# Side-chain swaps in a minibinder designed against ComJ

The target was competence protein J (ComJ) from Gammaproteobacteria, and the sequence used may represent a single domain of it.

Target sequence: MQSDYNFDLLISHQQIRLENREFRDSYCEWGKENLSQGCIIHDGFVVFDPIVEGSFGANVNIKISDKFHMDHDTLRCISTHFDYSSEQPLIVSSAFEKFNINCDIQSGRYSLFFEIMEKEEVEYQFTLVPSSLGKEKSIYVIDDDFGGIRNKELKLGNQ

Starting binder sequence: SEDLSLEEAEKIIDEDIETLREEKGMTEEEAEEARNKLLQIFRENDGELALRQIYSAFINMMR

Co-folded model of the target and the binder:
């Protein structure tokens, strides 16, 4: 079974986030390795560089699915683990806006896939897939034009 | 661009301060203090990192 949630999010200040923990100042503090790799990964709170400069509205899709299916227009795909708690809201956000994702899914471990896609305009997608056993490495899923190398491991936390 | 010029930084900071005033209802004194904090971040950091640290501080103030 698959659930989809779509938002028109004002992207600004070069970040887009998926949050399932109470906000903390440190979660959004970019270091040089975070800048180079395009993300800051905390458990249940992830911050991605949208790559496109400036302030603009963009379609952002949140999928909850049994399997990951990469969009054929994807320019970048990052995967990481995401421990979801139903006791905390799931929020997609930018500097200016946030939207609650009113999902009814079990608390537990998920694989999160973040995609930047080139449609008529740039669009963003987060896919949560229930994870099997074990901790998954955080990686670029494909080679990309932004410095991503397929299967290269990403550094966790503020770096 | 490797370096963010002072003029560019001031423009970005002034736009962010105006947003904070509108959204958070800052007094003139609070806005002046926030502006000075963002300018200090610019002075203490280099290049692209300076911009990202300014953005991080703005986001923390907006929450």
């Amino acid at each position: 079974m698959q659930s989809d949630y779509n938002f028109d999010l004002l992207i600004s200040h070069q970040q887009i986030r998926l949050e399932n923990r109470e906000f903390r100042d440190s979660y959004c503090e970019w270091g040089k390795e975070n800048l180079s790799q395009g993300c800051i990964i905390h458990d249940g709170f992830v911050v991605f560089d949208p790559i496109v400069e400036g302030s603009f509205g963009a379609n952002v899709n949140i999928k909850i699915s049994d399997k990951f299916h990469m969009d054929h227009d994807t320019l970048r795909c990052i995967s990481t683990h995401f421990d979801y708690s139903s006791e905390q809201p799931l929020i997609v956000s930018s500097a200016f806006e946030k939207f609650n994702i009113n999902c009814d899914i079990q608390s537990g471990r998920y694989s999160l896939f973040f995609e930047i896609m080139e449609k008529e305009e740039v669009e963003y997608q987060f896919t949560l897939v229930p994870s099997s056993l074990g901790k998954e490495k955080s990686i670029y899923v494909i080679d990309d034009d932004f410095g991503g190398i397929r299967n290269k491991e990403l550094k966790l936390g503020n770096q | 661009s490797e370096d963010l010029s002072l003029e560019e930084a001031e423009k970005i900071i002034d736009e962010d301060i105006e947003t904070l005033r509108e959204e958070k209802g800052m007094t003139e004194e609070e806005a002046e203090e926030a502006r000075n904090k963002l300018l200090q971040i610019f002075r203490e950091n280099d290049g692209e990192l300076a911009l990202r640290q300014i953005y991080s501080a703005f986001i923390n103030m907006m929450r």

The site on ComJ was built largely from loops, including H13 to Q15, F23, E29 to G31, D49 and S94 to F96, with additional residues from helices and strands. The 63-residue binder faced it mainly through its third helix. All structures and effects on binding are computed estimates, presumably reasonable but never measured.

## 1. R63P

Swapping the binder's last residue from arginine to proline was predicted to be neutral. R63, just beyond the third helix, had rested against target F23, whereas proline made no lasting contact. That interaction appeared dispensable in the starting design, which remained the current lead.

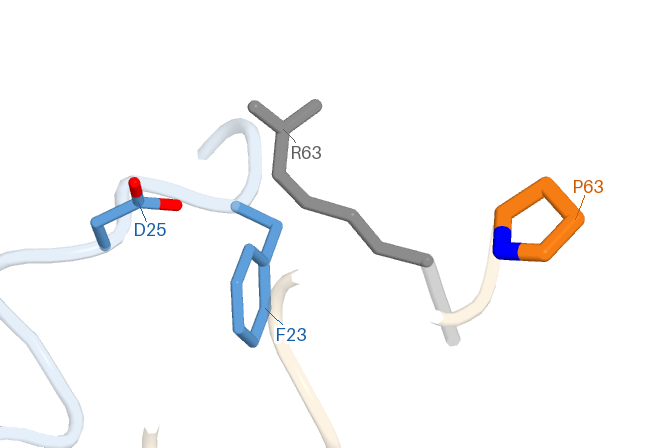
Binder swap R63P, with the old side chain in gray, the new one in orange and target F23 and D25 in blue. In every panel, a dashed line is a polar contact in that particular model; the text counts only contacts that most of the models share.

## 2. D16A and N60Q

Together, D16A in the first helix and N60Q in the third were predicted to boost binding. Alanine gave up the aspartate's hydrogen bond and packing with target H13, while glutamine lay against target D25 as asparagine had. Binder I59 gained contact with target H13 and F96 but left Q15, and binder S56 lost its hydrogen bond to the target C28 backbone. Neither swap could be credited individually, and both were carried forward.

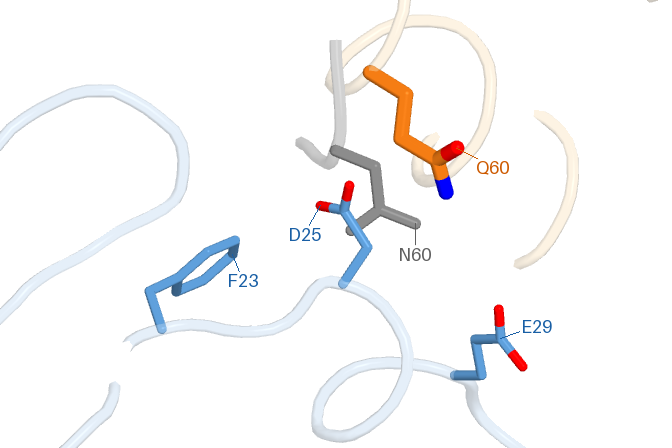
Binder swap N60Q with target F23, D25 and E29.

## 3. Q53N

The Q53N mutant was expected to be a stronger binder than the current lead. Asparagine, one methylene shorter, preserved this third-helix position's hydrogen bond to the backbone of target W30 and also packed against that residue. Binder L49 gained contact with target W30 and L35, and binder S56 formed a hydrogen bond to target Q15. A closer fit around W30 may have outweighed the loss of binder I59's contact with target H13 and of a salt bridge between binder R63 and target D25. The swap was kept.

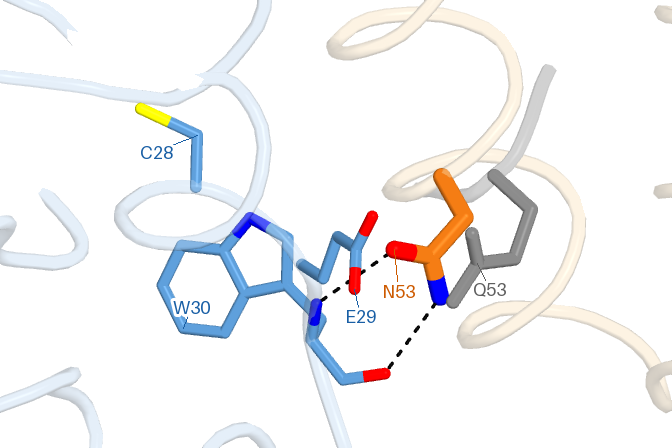
Binder swap Q53N with target C28, E29 and W30.

## 4. L49I

L49I, early in the third helix, was predicted to destabilize the complex. Leucine had spanned target W30, G31, K32 and L35, but isoleucine reached only K32. The two side chains are similarly hydrophobic, so shape was the likely cause: isoleucine branches nearer the backbone and apparently covered this patch less well. Leucine was retained.

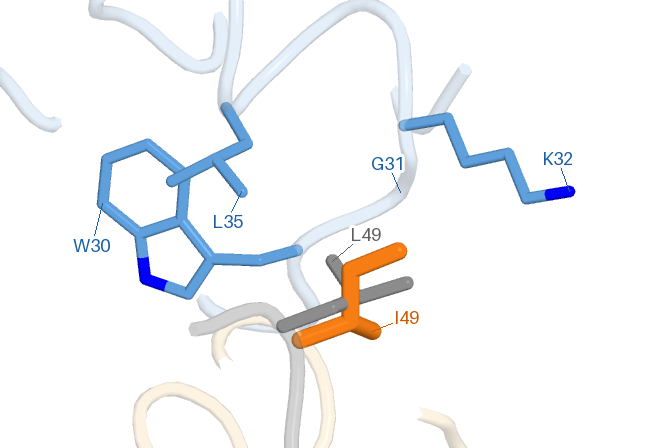
Binder swap L49I with target W30, G31, K32 and L35.

## 5. L49R

At the same position, L49R was predicted to be deleterious. Arginine still touched target W30, G31 and K32, but it lost L35 and brought a positive charge close to that of K32. Repulsion and reduced nonpolar contact could both have contributed, and the swap was discarded.

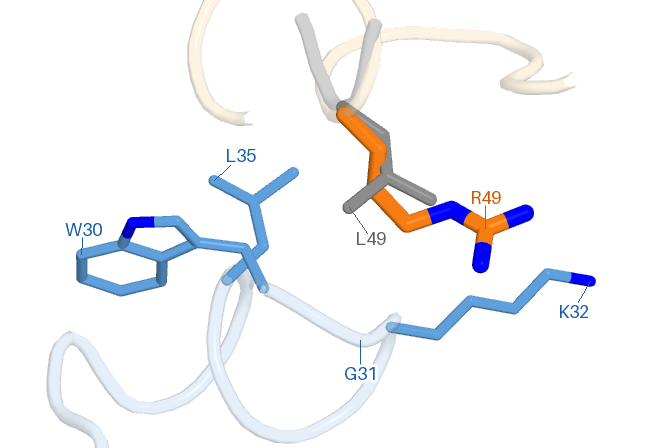
Binder swap L49R with target W30, G31, K32 and L35.

## 6. R52H and I59L

Combining R52H and I59L, both in the third helix, was predicted to diminish binding sharply. Histidine stayed against target Q14, W30 and L35, but the hydrogen bond to Q14 disappeared and the salt bridge with target D49 became a hydrogen bond. Leucine at binder position 59 kept target A95 and F96 while losing Q15. Hydrogen bonds from binder S56 to target Q15 and from binder Q60 to the target D25 backbone were also lost. This mutant alone could not separate the two swaps, and neither was adopted.

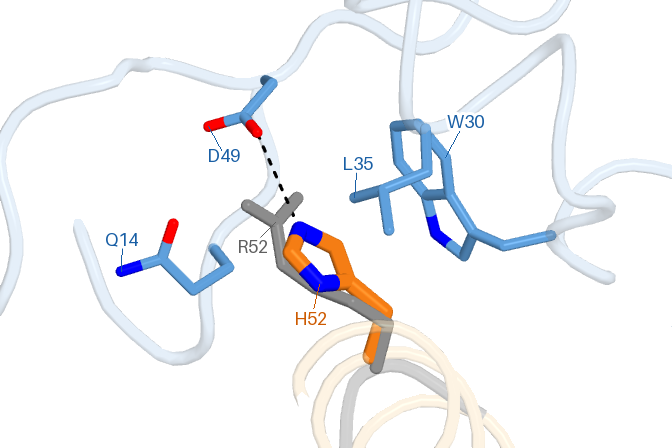
Binder swap R52H with target Q14, W30, L35 and D49.

## 7. I59S and R63M

The mutant carrying I59S and R63M was expected to be a weaker binder. Serine touched target A95 and hydrogen-bonded to its backbone, but lacked isoleucine's contacts with target Q15 and F96. Binder S56 also lost its bond to Q15. Methionine remained on target F23 while removing a positive charge near target R17 and K98. Reduced packing at position 59 was one possible cause, although either swap could have been responsible. The current lead was unchanged.

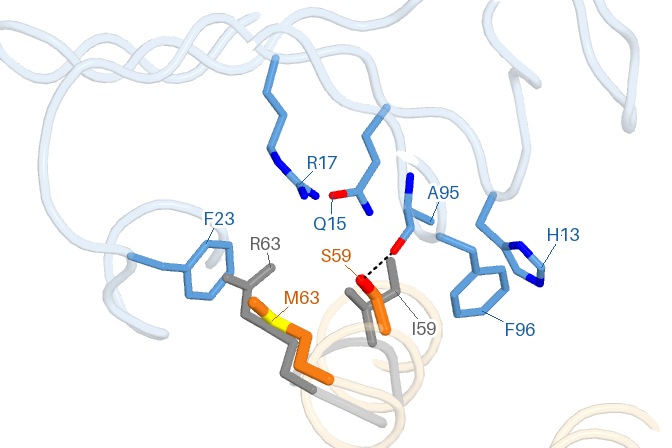
Binder swaps I59S and R63M with target H13, Q15, R17, F23, A95 and F96.

## 8. R52K

R52K was predicted to leave binding essentially unchanged. Lysine reproduced the hydrogen bond to target Q14, the salt bridge with target D49 and the packing against W30 and L35. Elsewhere, binder D46 formed a salt bridge with target K32, and binder L49 lost touch with that lysine. One long, positive side chain seemed able to stand in for another, but without an advantage the swap was not kept.

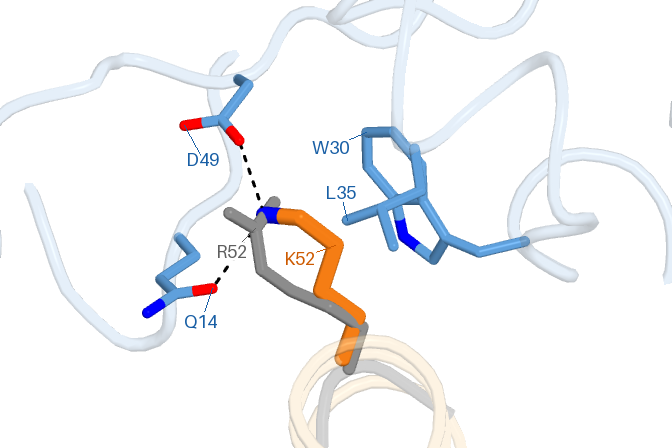
Binder swap R52K with target Q14, W30, L35 and D49.

## 9. R52H

On its own, R52H was predicted to be neutral, and arginine stayed in the current lead. Histidine lay against target Q14, W30 and L35 and hydrogen-bonded to target D49, so the salt bridge did not appear essential. By inference, the large loss in mutant 6 arose from I59L or from its combination with histidine.

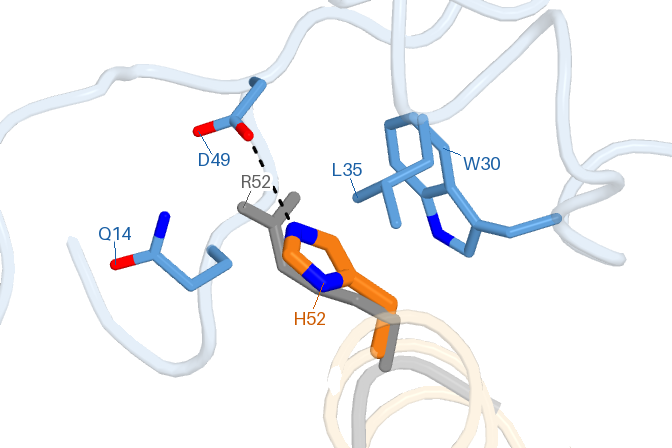
Binder swap R52H beside target Q14, W30, L35 and D49.

## 10. Q60N

Q60N, which restored the starting residue, was predicted to stabilize the complex. Glutamine had touched target D25 and bonded to its backbone, whereas asparagine hydrogen-bonded to target R17 and leaned on F23. Binder S56 gained a hydrogen bond to target W30, binder T19 met target F96, and binder I59 exchanged F96 for target H13. The shorter amide may have let the helix seat better. This mutant became the current lead, which hinted that D16A had been the useful part of mutant 2, though it was never tested alone.

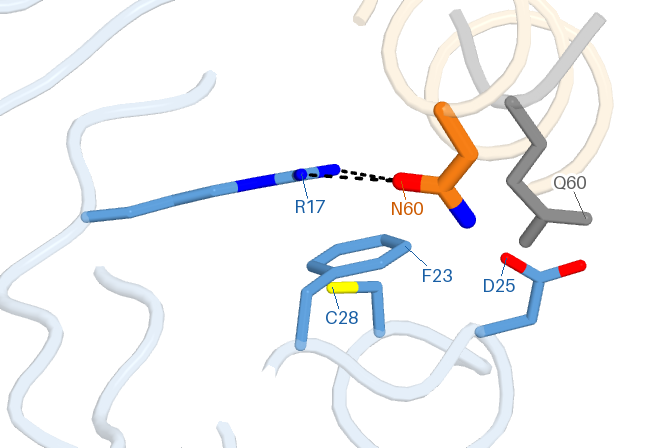
Binder swap Q60N with target R17, F23, D25 and C28.

## 11. S56M

In the middle of the third helix, S56M was predicted to be strongly deleterious. Serine had hydrogen-bonded to target Q15, W30 and the backbone of C28. Methionine kept only the packing against C28, and binder T19, L49 and I59 each lost some target contact. A small hydroxyl probably suited this polar spot, where a longer, nonpolar side chain could not satisfy the same partners. Serine was retained.

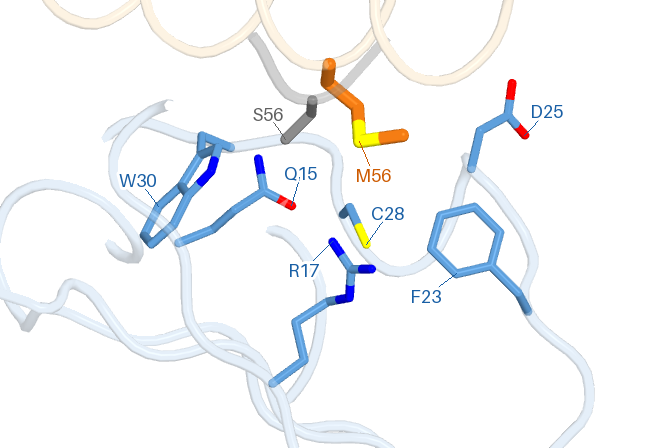
Binder swap S56M with target Q15, R17, F23, D25, C28 and W30.

## 12. I59Y and N60Q

With I59Y and N60Q, the design was expected to be a much weaker binder. Isoleucine had contacted target H13, Q15, R17 and A95, while tyrosine met only A95 and F96. Glutamine lay against target F23 and D25 without asparagine's hydrogen bond to R17. Mutant 10 had already favored asparagine over glutamine, and the bulky ring plausibly added to the penalty. Both swaps were dropped.

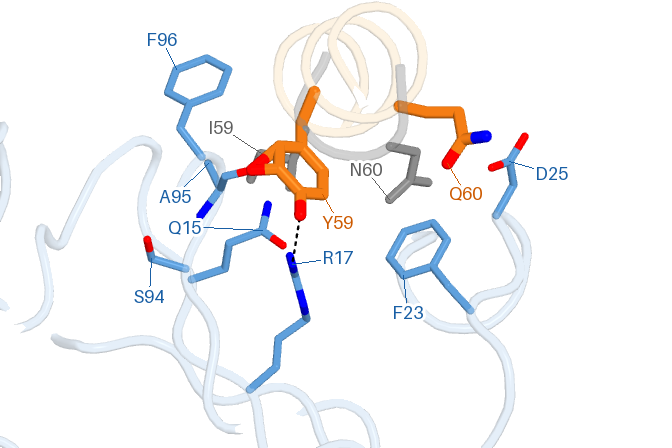
Binder swaps I59Y and N60Q with target Q15, R17, F23, D25, S94, A95 and F96.

## 13. F58P

F58P was predicted to destabilize the complex severely. The phenylalanine ring had sat against target H13 and F96, and proline made no persistent contact in its place. Proline also lacks the backbone amide hydrogen that a helix needs, so distortion of the third helix might explain why binder S56 lost its bonds to target Q15 and C28. The swap was rejected.

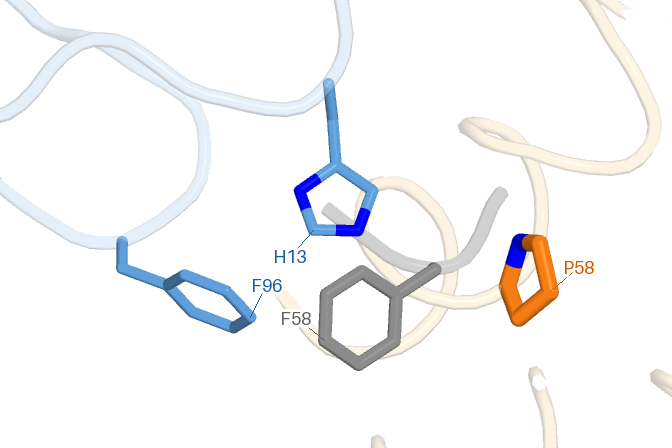
Binder swap F58P with target H13 and F96.

## 14. R63M

Made alone, R63M was predicted to diminish binding greatly and was not kept. In the current lead, binder R63 formed a salt bridge with target E19, despite lying near the positive target residues R17 and K98. Methionine preserved only the contact with target F23, and binder I59 lost touch with R17. The E19 bridge had been absent from the designs on which mutants 1 and 7 were built, which may explain why replacing arginine appeared costlier here.

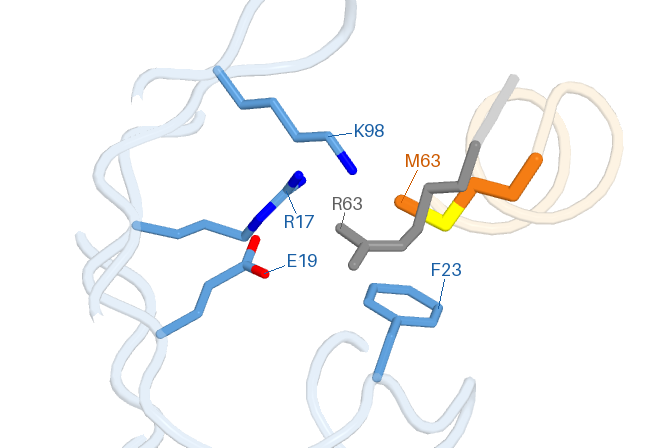
Binder swap R63M with target R17, E19, F23 and K98.

## 15. R63Q

The R63Q mutant was expected to be a weaker binder, so arginine stayed. Glutamine likewise remained on target F23 without a salt bridge to E19, and both I59 and N60 of the binder disengaged from target R17. This supported a role for the charge pair, although the contacts did not explain why glutamine cost less than methionine.

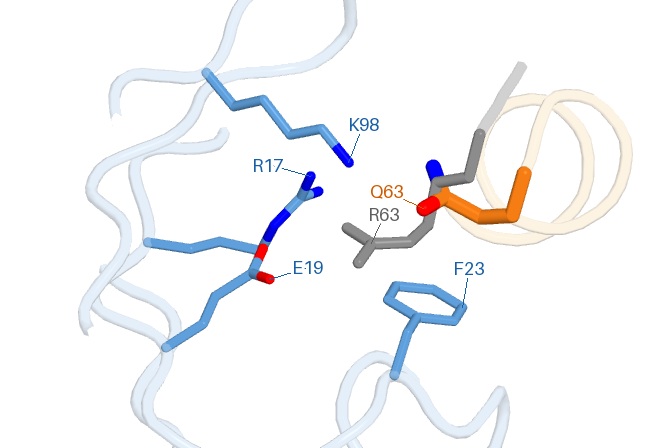
Binder swap R63Q with target R17, E19, F23 and K98.

## 16. E2S

E2S, in the binder's N-terminal loop, was predicted to have no appreciable effect on binding. Neither glutamate nor serine made sustained contact with ComJ, as would be expected for a position away from the interface. The swap was not carried forward.

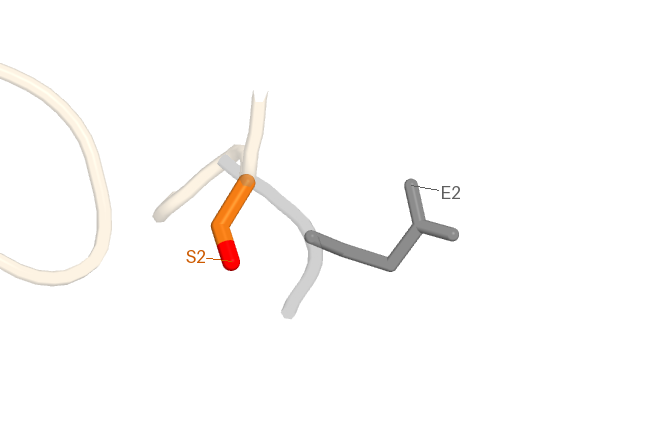
Binder swap E2S, with no target residue near enough to be drawn.

## 17. R52H and I59N

Paired together, R52H and I59N were predicted to be neutral. Histidine hydrogen-bonded to target Q14 and touched W30 and L35, but no longer engaged target D49. Asparagine lost isoleucine's contacts with target H13 and Q15, kept R17 and A95, and added a hydrogen bond to R17. That bond, along with new contact between binder F58 and target A95, may have offset the losses. The current lead stood.

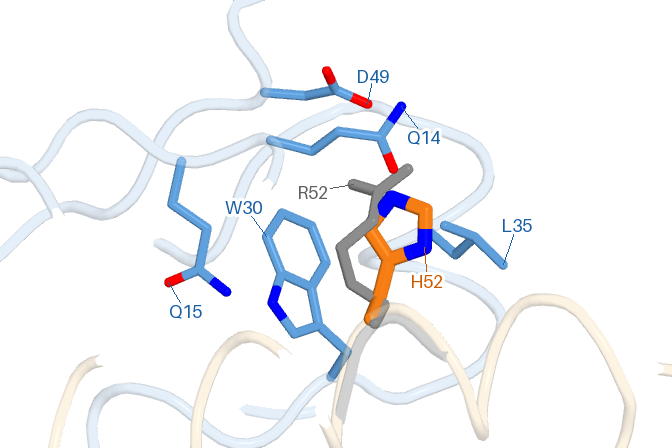
Binder swap R52H with target Q14, Q15, W30, L35 and D49.

## Final design and preferences of the site

The best design overall was mutant 10, which was expected to be a much stronger binder than the starting design and had a confidently predicted interface. Because position 60 had reverted, it differed from the start only by D16A and Q53N.

Final binder sequence: SEDLSLEEAEKIIDEAIETLREEKGMTEEEAEEARNKLLQIFRENDGELALRNIYSAFINMMR

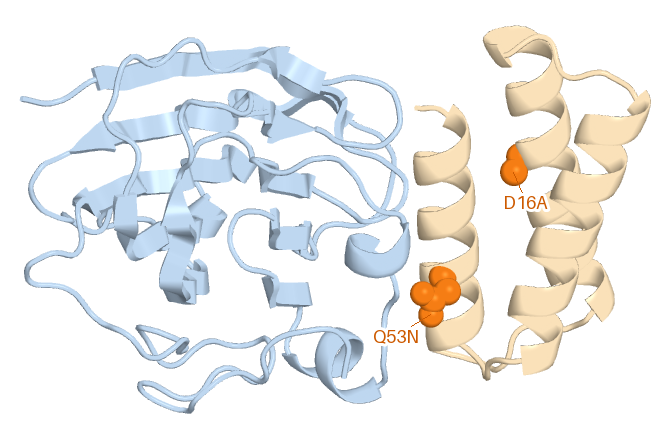
The whole final complex, with ComJ in pale blue, the binder in pale orange and the side chains changed by D16A and Q53N as orange spheres.

The predictions favored an interface carried by the binder's third helix. Near its start, they preferred leucine at position 49 against target W30, G31, K32 and L35. Position 52 accepted arginine, lysine or histidine, each combining packing with a polar link to target Q14 or D49. Short polar side chains were favored further along: N53 for the target W30 backbone, S56 for target Q15, C28 and W30, and N60 for target R17.

Toward the C terminus, the modelled interface placed binder F58 against target H13 and F96, and favored arginine at position 63 once it paired with target E19. Isoleucine was never bettered at position 59, though asparagine was tolerated alongside R52H. Binder T19, E48, Y55 and M62 also touched the target but were not varied.

The predictions argued against isoleucine or arginine at binder position 49, methionine at 56, proline at 58, the longer amide at 53 or 60, and uncharged replacements for an R63 paired with target E19. Leucine, serine and tyrosine at position 59 also looked unfavorable, although each was seen only with a second swap.